Designing a minibinder against PqqD

A methionine at the end of a helix, just before a short, glycine-rich loop, marks this site on coenzyme PQQ synthesis protein D (PqqD). It offers a binder a flexible, oily side chain to cover, with polar backbone right beside it. The binder here is an 85-residue helical miniprotein. Nothing was measured in a lab: both the structures and the effects of mutations are computed.

Target sequence: MKMIDITDRLNFEENSCLIIKGKEIEVNSDAPSMLKVLQFMSGDAGAKEVNEAYETLFPEESREKLAKLKLSFDDLIVVIKAAVELITGEKQEKE

Starting binder: GEEELERRLWELYELANRAYIAAFGEPLGKSREKVREYVLGLLDPKASRGMVEFQLFPIELAARHSPEARRRAEAFKRRIRRKRQ

The predicted pose of the binder on its target:
């Protein structure tokens, strides 16, 4: 059985945050969460997919903070898009 | 006429499909029918503005790969938004 330890090859990054009205809103940025969110963001996505992206991107504590802001649906979409851009943002700068 | 509409839909279909392949390694849909359904869904008058922006976001992400992709995605988005007015 071949085994390899790749721990030293990895860059374990902490979750990133959005700032909304001065409050820090943590965003799940691990690869499984990102892949799941991208699956929901299809051209035929509906309200179910928006909610699933929201629940995947934002841990419960973040969702509690966002709920207090009483965001419109359009504003929630802006927040979701910002979260995805944040966790993939370094690719926007050069490519 | 009908031929002009079909040509416009085909242009939108090609742009969306190419952007999706560039971003995800797969086409947006497996057939012309699936890509047509995607474009027609974006033009559905019952779809809210926020929902359309959510549905357009995969193309925005795909476009980040190159200036050409960004130009094509922007043209596609402008056409969708104009048609929805």
């Amino acid at each position: 059985m071949k085994m390899i330890d790749i721990t030293d090859r990895l860059n374990f990054e902490e979750n990133s945050c959005l700032i909304i009205k001065g409050k820090e809103i943590e965003v799940n940025s691990d690869a499984p969460s990102m892949l799941k969110v991208l699956q929901f963001m299809s051209g035929d996505a509906g309200a179910k997919e928006v909610n699933e992206a929201y629940e995947t991107l934002f841990p419960e504590e973040s969702r509690e903070k966002l709920a207090k802001l009483k965001l419109s649906f359009d504003d929630l979409i802006v927040v979701i898009k910002a979260a995805v851009e944040l966790i993939t943002g370094e690719k926007q700068e050069k490519e | 006429g009908e031929e002009e509409l079909e040509r416009r839909l085909w242009e939108l279909y090609e742009l969306a499909n190419r952007a999706y392949i560039a971003a995800f390694g797969e086409p947006l849909g497996k057939s012309r029918e699936k890509v047509r359904e995607y474009v027609l869904g974006l033009l559905d008058p019952k779809a809210s503005r926020g929902m359309v922006e959510f549905q357009l976001f995969p193309i925005e992400l795909a476009a980040r790969h190159s200036p050409e992709a960004r130009r094509r995605a922007e043209a596609f988005k402008r056409r969708i938004r104009r048609k929805r007015q």

At the outset, the binder's third helix does most of the work. Its Phe54, Phe57 and Pro58 surround that methionine, target Met41, while its Met51 lies against target Val50 and Phe73, and its Glu53 and Glu60 pair with target Lys81. In each trial, a script mutates the best design so far, the incumbent.

Trial 1. After E26Q/K34F/Y38L, predicted affinity for the target is much higher. In the binder's second helix, Phe34 rests on target Asp44 where lysine had no lasting contact, and position 38 lets go of target Gly43. In the preceding loop, binder Gln26 grazes the target, while Leu28 and Lys30 gain hydrogen bonds to the target backbone around Gly43. Those bonds may outweigh losses elsewhere, including binder Glu60's salt bridge, but no single mutation can take the credit. All three are kept.

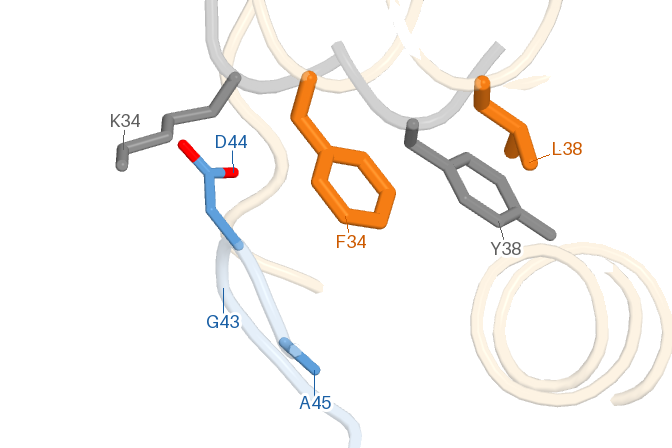
K34F and Y38L near target Gly43, Asp44 and Ala45, with old side chains gray, new ones orange and target residues blue. The close-ups each come from a single predicted structure, whose polar contacts are dashed; the text follows the consensus of the predictions, so the two can differ.

Trial 2. I'd call F34Y/L61Y/R70E a heavy loser for predicted binding. Binder Phe34 and Leu61 touch target Asp44 and Glu90 respectively, but neither tyrosine finds a steady partner, nor does Glu70 in the fourth helix. The binder shifts and its Leu28 loses the backbone bond to target Gly43, which may contribute to the drop.

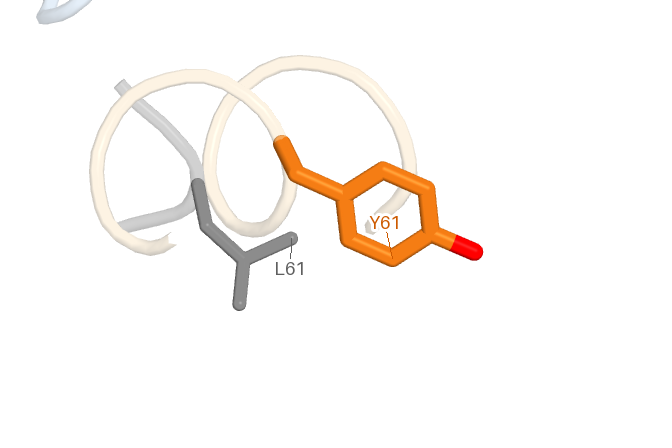
L61Y, with no target residue close enough to draw.

Trial 3. Variant R49K/P58L/R64P has far lower predicted affinity than the incumbent. These third-helix mutations remove Pro58, which sits against target Met41, and Arg64, which pairs with target Glu85. The variant cannot be placed reliably, so its contacts are unknown, though a new proline could well distort the helix.

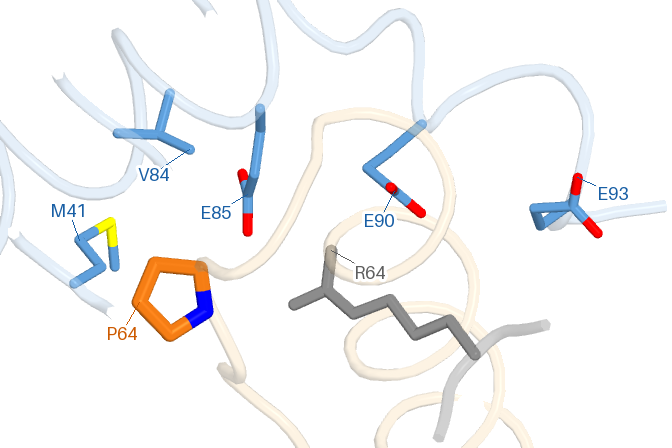
R64P overlaid on the earlier pose, near target Val84, Glu85 and Glu90.

Trial 4. With R49K alone, predicted affinity is higher. Arginine and lysine are both positive and both only brush target Asp74, so the contacts don't explain the gain. The result does suggest that the previous loss came from P58L, R64P or both. Lys49 joins the incumbent.

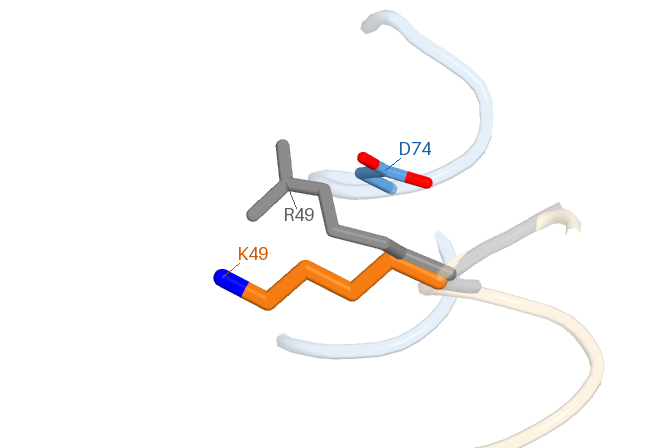
R49K beside target Asp74.

Trial 5. I'd count K30T/F57R/R64K as a large loss for predicted binding. In the incumbent, Phe57 spreads across target Met41, Lys81, Val84 and Glu85, and Lys30 bonds to the target backbone. The variant has no dependable binding position. Plausibly, arginine brings an unwelcome charge to a greasy patch, and threonine is too short to stand in for lysine.

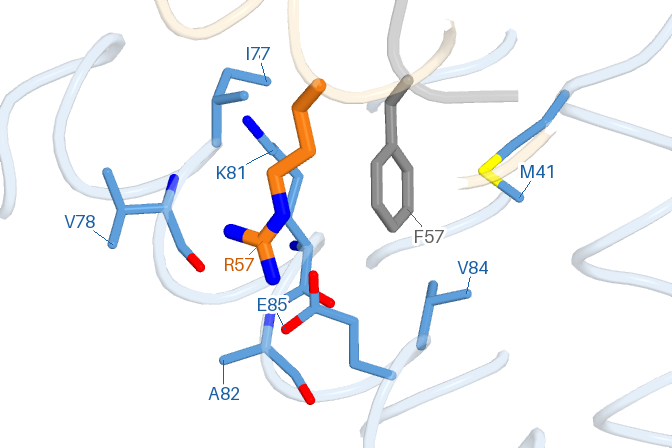
F57R overlaid on the earlier pose, among target Met41, Lys81, Val84 and Glu85.

Trial 6. For Y20H/F24Y/R70E, modelled affinity falls far below the incumbent's. Phe24, in the binder's first helix, nestles against target Leu38 and Thr88, whereas binder Tyr20 and Arg70 make only glancing contact. An added hydroxyl at position 24 might be hard to accommodate, but with no trustworthy complex, that remains a guess.

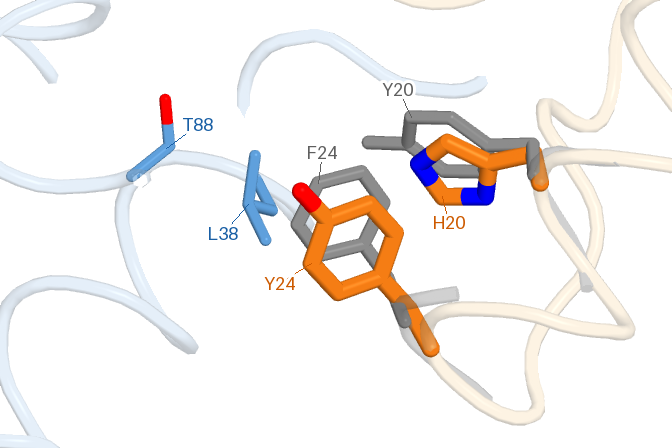
F24Y and Y20H overlaid on the earlier pose, near target Leu38 and Thr88.

Trial 7. After Y20E/F54L/E60A, expected affinity is much lower, and the binder's placement becomes uncertain. Binder Phe54 fits among target Met41, Glu49, Val50 and Ile77, a space that the smaller leucine may fill poorly. Binder Tyr20 and Glu60 hardly reach the target, though replacing them could matter too.

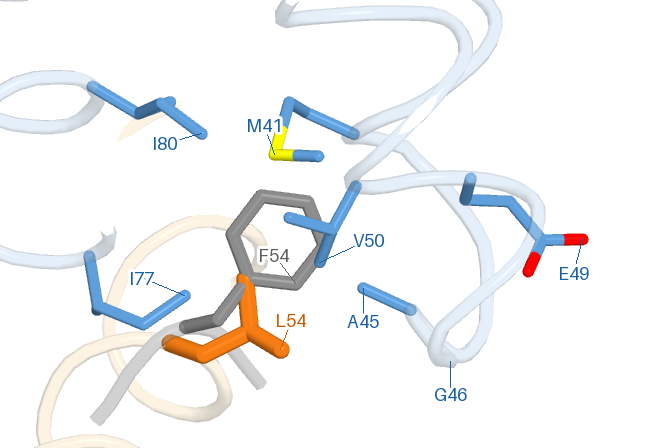
F54L among target Met41, Glu49, Val50 and Ile77.

Trial 8. I'd call F24L/F34W/P58I a big loser for modelled binding. The original residues meet target Leu38, Asp44 and Met41 respectively, and no convincing arrangement emerges without them. All the replacements are hydrophobic, which suggests that shape matters as well as oiliness somewhere in this set.

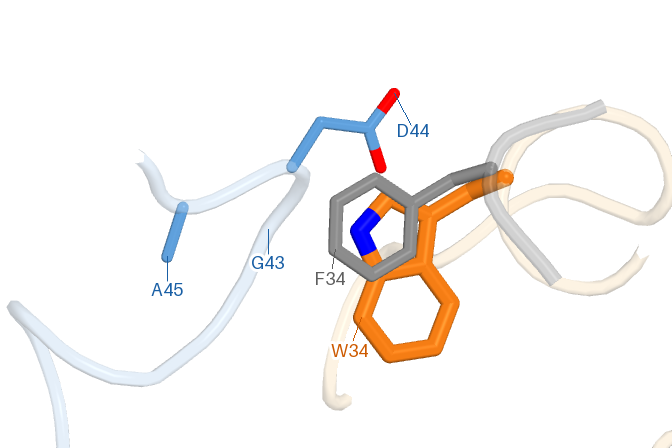
F34W overlaid on the earlier pose, beside target Gly43, Asp44 and Ala45.

Trial 9. Variant Y20A/E53Q/R64Y is predicted to bind far more weakly than the incumbent. It gives up binder Arg64's salt bridge to target Glu85, the negative charge near target Lys81 and a ring near target Leu38. Poorer charge matching is a possible cause, but the new complex is too uncertain to inspect.

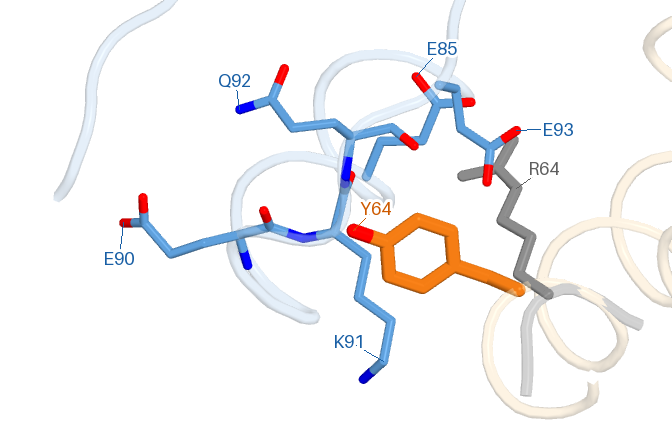
R64Y overlaid on the earlier pose, near target Glu85, Glu90 and Glu93.

Trial 10. After K83L, predicted affinity drops sharply. Neither side chain at this fourth-helix position holds on to the target. Elsewhere, binder Phe54 gains a contact with target Ala45, but binder Leu28 and Lys30 lose bonds to the backbone of target Gly43 and Met41 respectively. The contacts don't show why this mutation would loosen the loop.

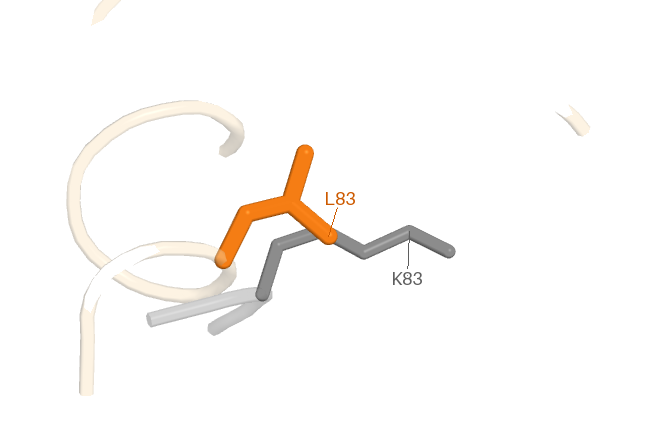
K83L, with no target residue near enough to show.

Trial 11. I'd call F54Y/L56F/A73L a winner for predicted binding. Binder Tyr54 keeps a ring against target Met41, Val50 and Ile77, also touches target Ala45 and Ala53, and adds hydrogen bonds to the backbone of target Phe40 and Glu49. Tyrosine suits an oily pocket that has backbone groups within reach of its hydroxyl. It is the likeliest source of the gain, although binder Phe56 and Leu73, both off the interface, could help indirectly. All three are carried forward.

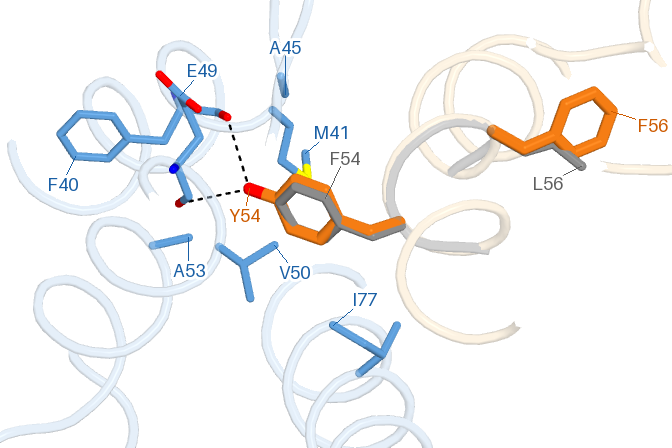
F54Y and L56F, with target Phe40, Met41, Glu49, Val50 and Ile77.

Trial 12. Against the new incumbent, L28F/E53K/R64M has much lower computed affinity and no settled binding position. Binder Glu53 forms a salt bridge with target Lys81, so lysine would be expected to turn attraction into repulsion. A bulkier residue at binder position 28 might also upset its backbone bonds to target Ser42 and Gly43.

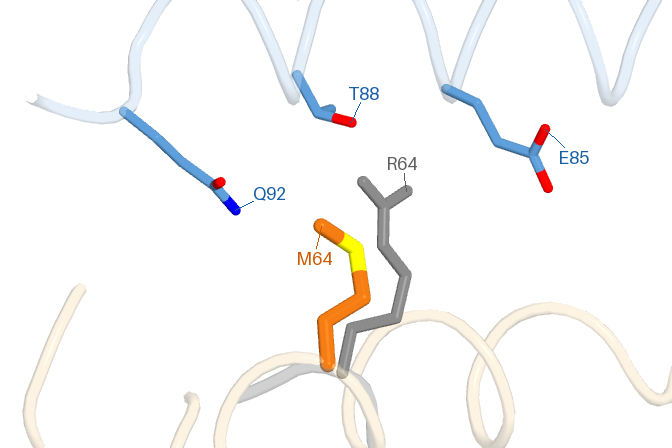
R64M overlaid on the earlier pose, near target Glu85, Thr88 and Gln92.

Trial 13. After F34I/G50K/Y54F, modelled affinity is far lower. Binder Ile34 still touches target Asp44, and binder Lys50 leans on target Asp74 and Ile77, where glycine made a backbone hydrogen bond to that aspartate. Removing the hydroxyl at binder position 54 erases its hydrogen bonds, and binder Lys30 loses its bond to target Met41. Packing alone seems a poor substitute for these polar links.

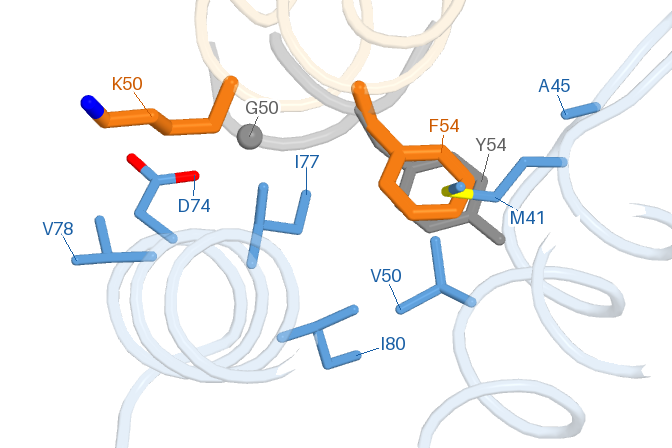
Y54F and G50K, with target Met41, Val50, Asp74 and Ile77.

Trial 14. I'd call A22E/E68R/K83L neutral for predicted binding, so the incumbent stays. None of these first- and fourth-helix positions engages the target before or after. Yet K83L alone was very costly in trial 10. Its companions or the mutations adopted since may compensate, but the contacts offer no explanation.

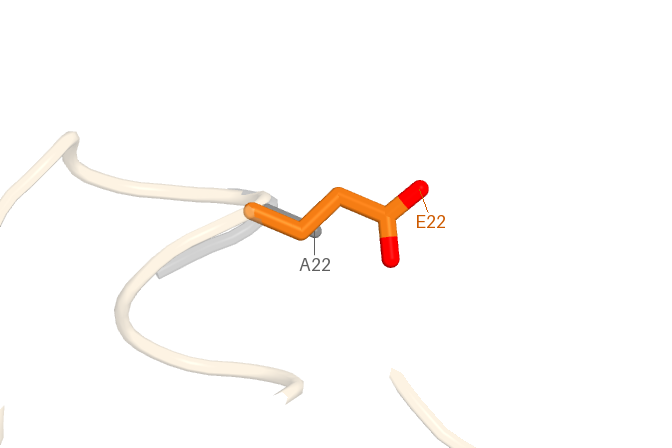
A22E, with no target residue within drawing range.

Trial 15. Variant F24T/Q26V/F57Q falls far short of the incumbent in predicted affinity and cannot be positioned with confidence. Smaller, polar side chains replace the rings covering target Leu38, Thr88, Met41 and Val84, probably sacrificing hydrophobic packing. The binder also loses Gln26, which bonds to the backbone of target Gln39.

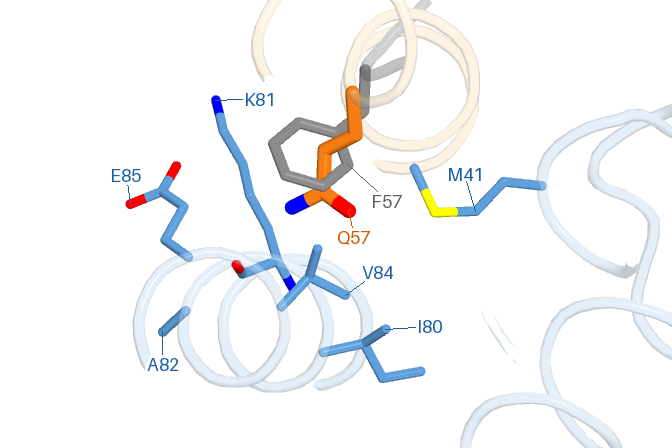
F57Q among target Met41, Lys81, Val84 and Glu85.

Trial 16. With G29S/M51E/P58K, expected affinity is much lower, and no reliable complex emerges. In the incumbent, Met51 lies on target Gly46, Ala47, Val50 and Phe73, Pro58 meets target Met41, and Gly29 skims the target loop. Burying charges against nonpolar surfaces is costly, which could account for the result.

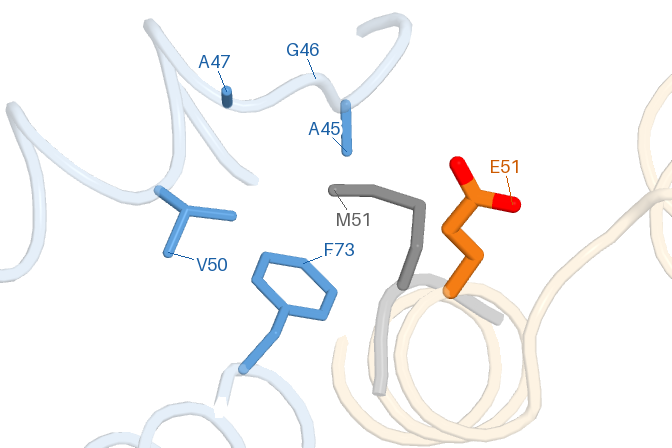
M51E beside target Gly46, Ala47, Val50 and Phe73.

Trial 17. I'd rate Q26N/L28Q/G29Y a major loss for computed binding. All three lie in the binder loop that bonds to target Gln39, Ser42 and Gly43. Asparagine has less reach than glutamine, and tyrosine allows fewer backbone shapes than glycine, so the loop may no longer fit. The variant's placement is too doubtful to confirm this.

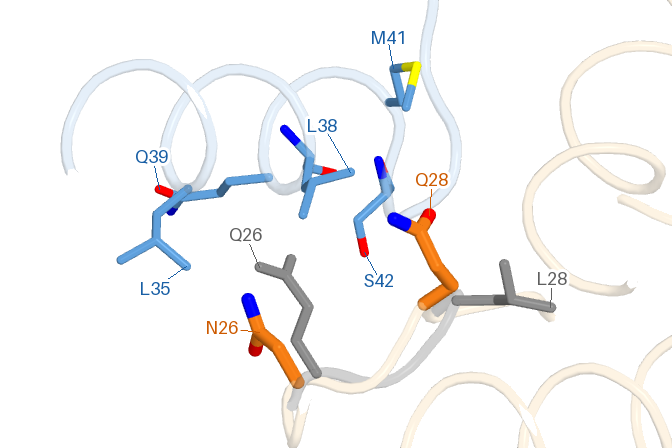
Q26N and L28Q overlaid on the earlier pose, near target Leu38, Gln39 and Ser42.

Trial 18. Variant M51F has far lower predicted affinity than the incumbent. The ring touches the same target residues as methionine, but binder Tyr54 loses its bond to the backbone of target Glu49. A new salt bridge from binder Arg64 to target Glu93 does not make up the difference. Perhaps the rigid ring nudges its neighbors where flexible methionine adapts to them.

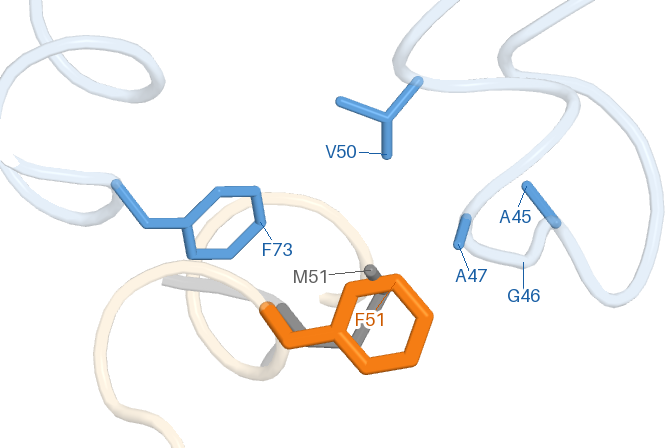
M51F against target Gly46, Ala47, Val50 and Phe73.

Trial 19. After K30L/S31R/M51V, predicted affinity is much lower, with no clear binding arrangement. Leucine cannot supply binder Lys30's side-chain hydrogen bonds, and arginine may be too large to copy binder Ser31's bonding to target Asp44. Short, branched valine may also fail to reach across the patch that binder Met51 covers.

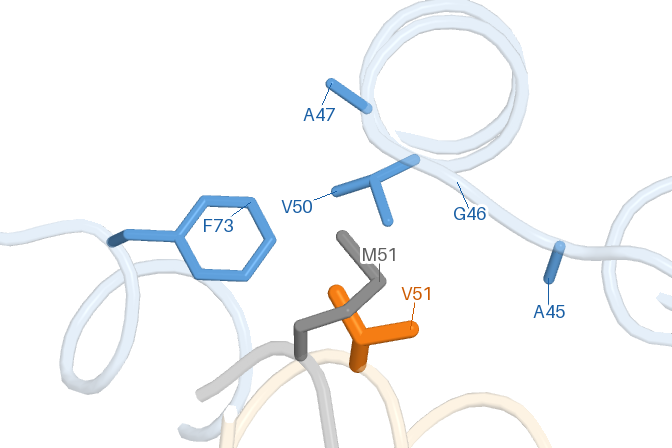
M51V near target Gly46, Ala47, Val50 and Phe73.

The best design overall comes from trial 11 and carries E26Q/K34F/Y38L/R49K/F54Y/L56F/A73L. Its interface is modelled with confidence, and it is predicted to bind far better than the starting design.

Final binder: GEEELERRLWELYELANRAYIAAFGQPLGKSREFVRELVLGLLDPKASKGMVEYQFFPIELAARHSPEARRRLEAFKRRIRRKRQ

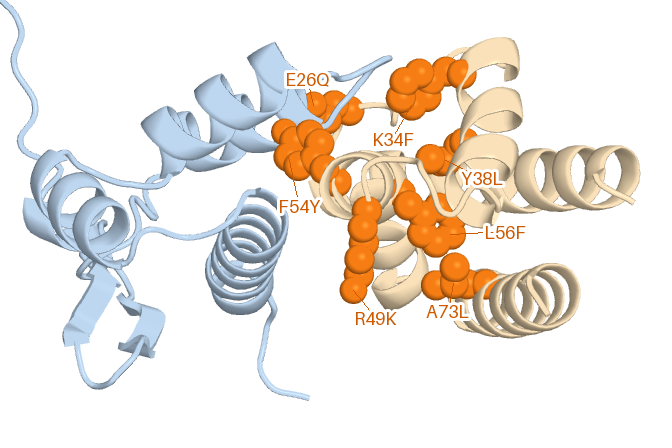
The final complex, with the target pale blue, the binder pale orange and side chains that differ from the start as orange spheres.

The predictions favor a binder that surrounds target Met41 with nonpolar side chains while hydrogen bonding to the backbone nearby. On the binder's third helix, that means tyrosine at 54 for both packing and bonding, phenylalanine at 57, proline at 58 and flexible methionine at 51. Binder Gly50 and Glu53 supply polar links to target Asp74 and Lys81, and lysine is preferred to arginine at binder position 49. The rest of the interface comes from the binder's Gln26, Leu28, Lys30 and Ser31, which bond along the target from Gln39 to Asp44, flanked by the binder's Phe24 and Phe34 rings.

The predictions disfavor charges on the hydrophobic patches, smaller replacements for the central rings, a ring at binder position 51, a positive charge facing target Lys81, and changes that disturb the loop's hydrogen bonds. Most of these preferences are inferred from mutations made in groups, so they say more about the overall pattern than about any one residue: close-fitting hydrophobic side chains around target Met41, and well-placed polar partners for the target loop beside it.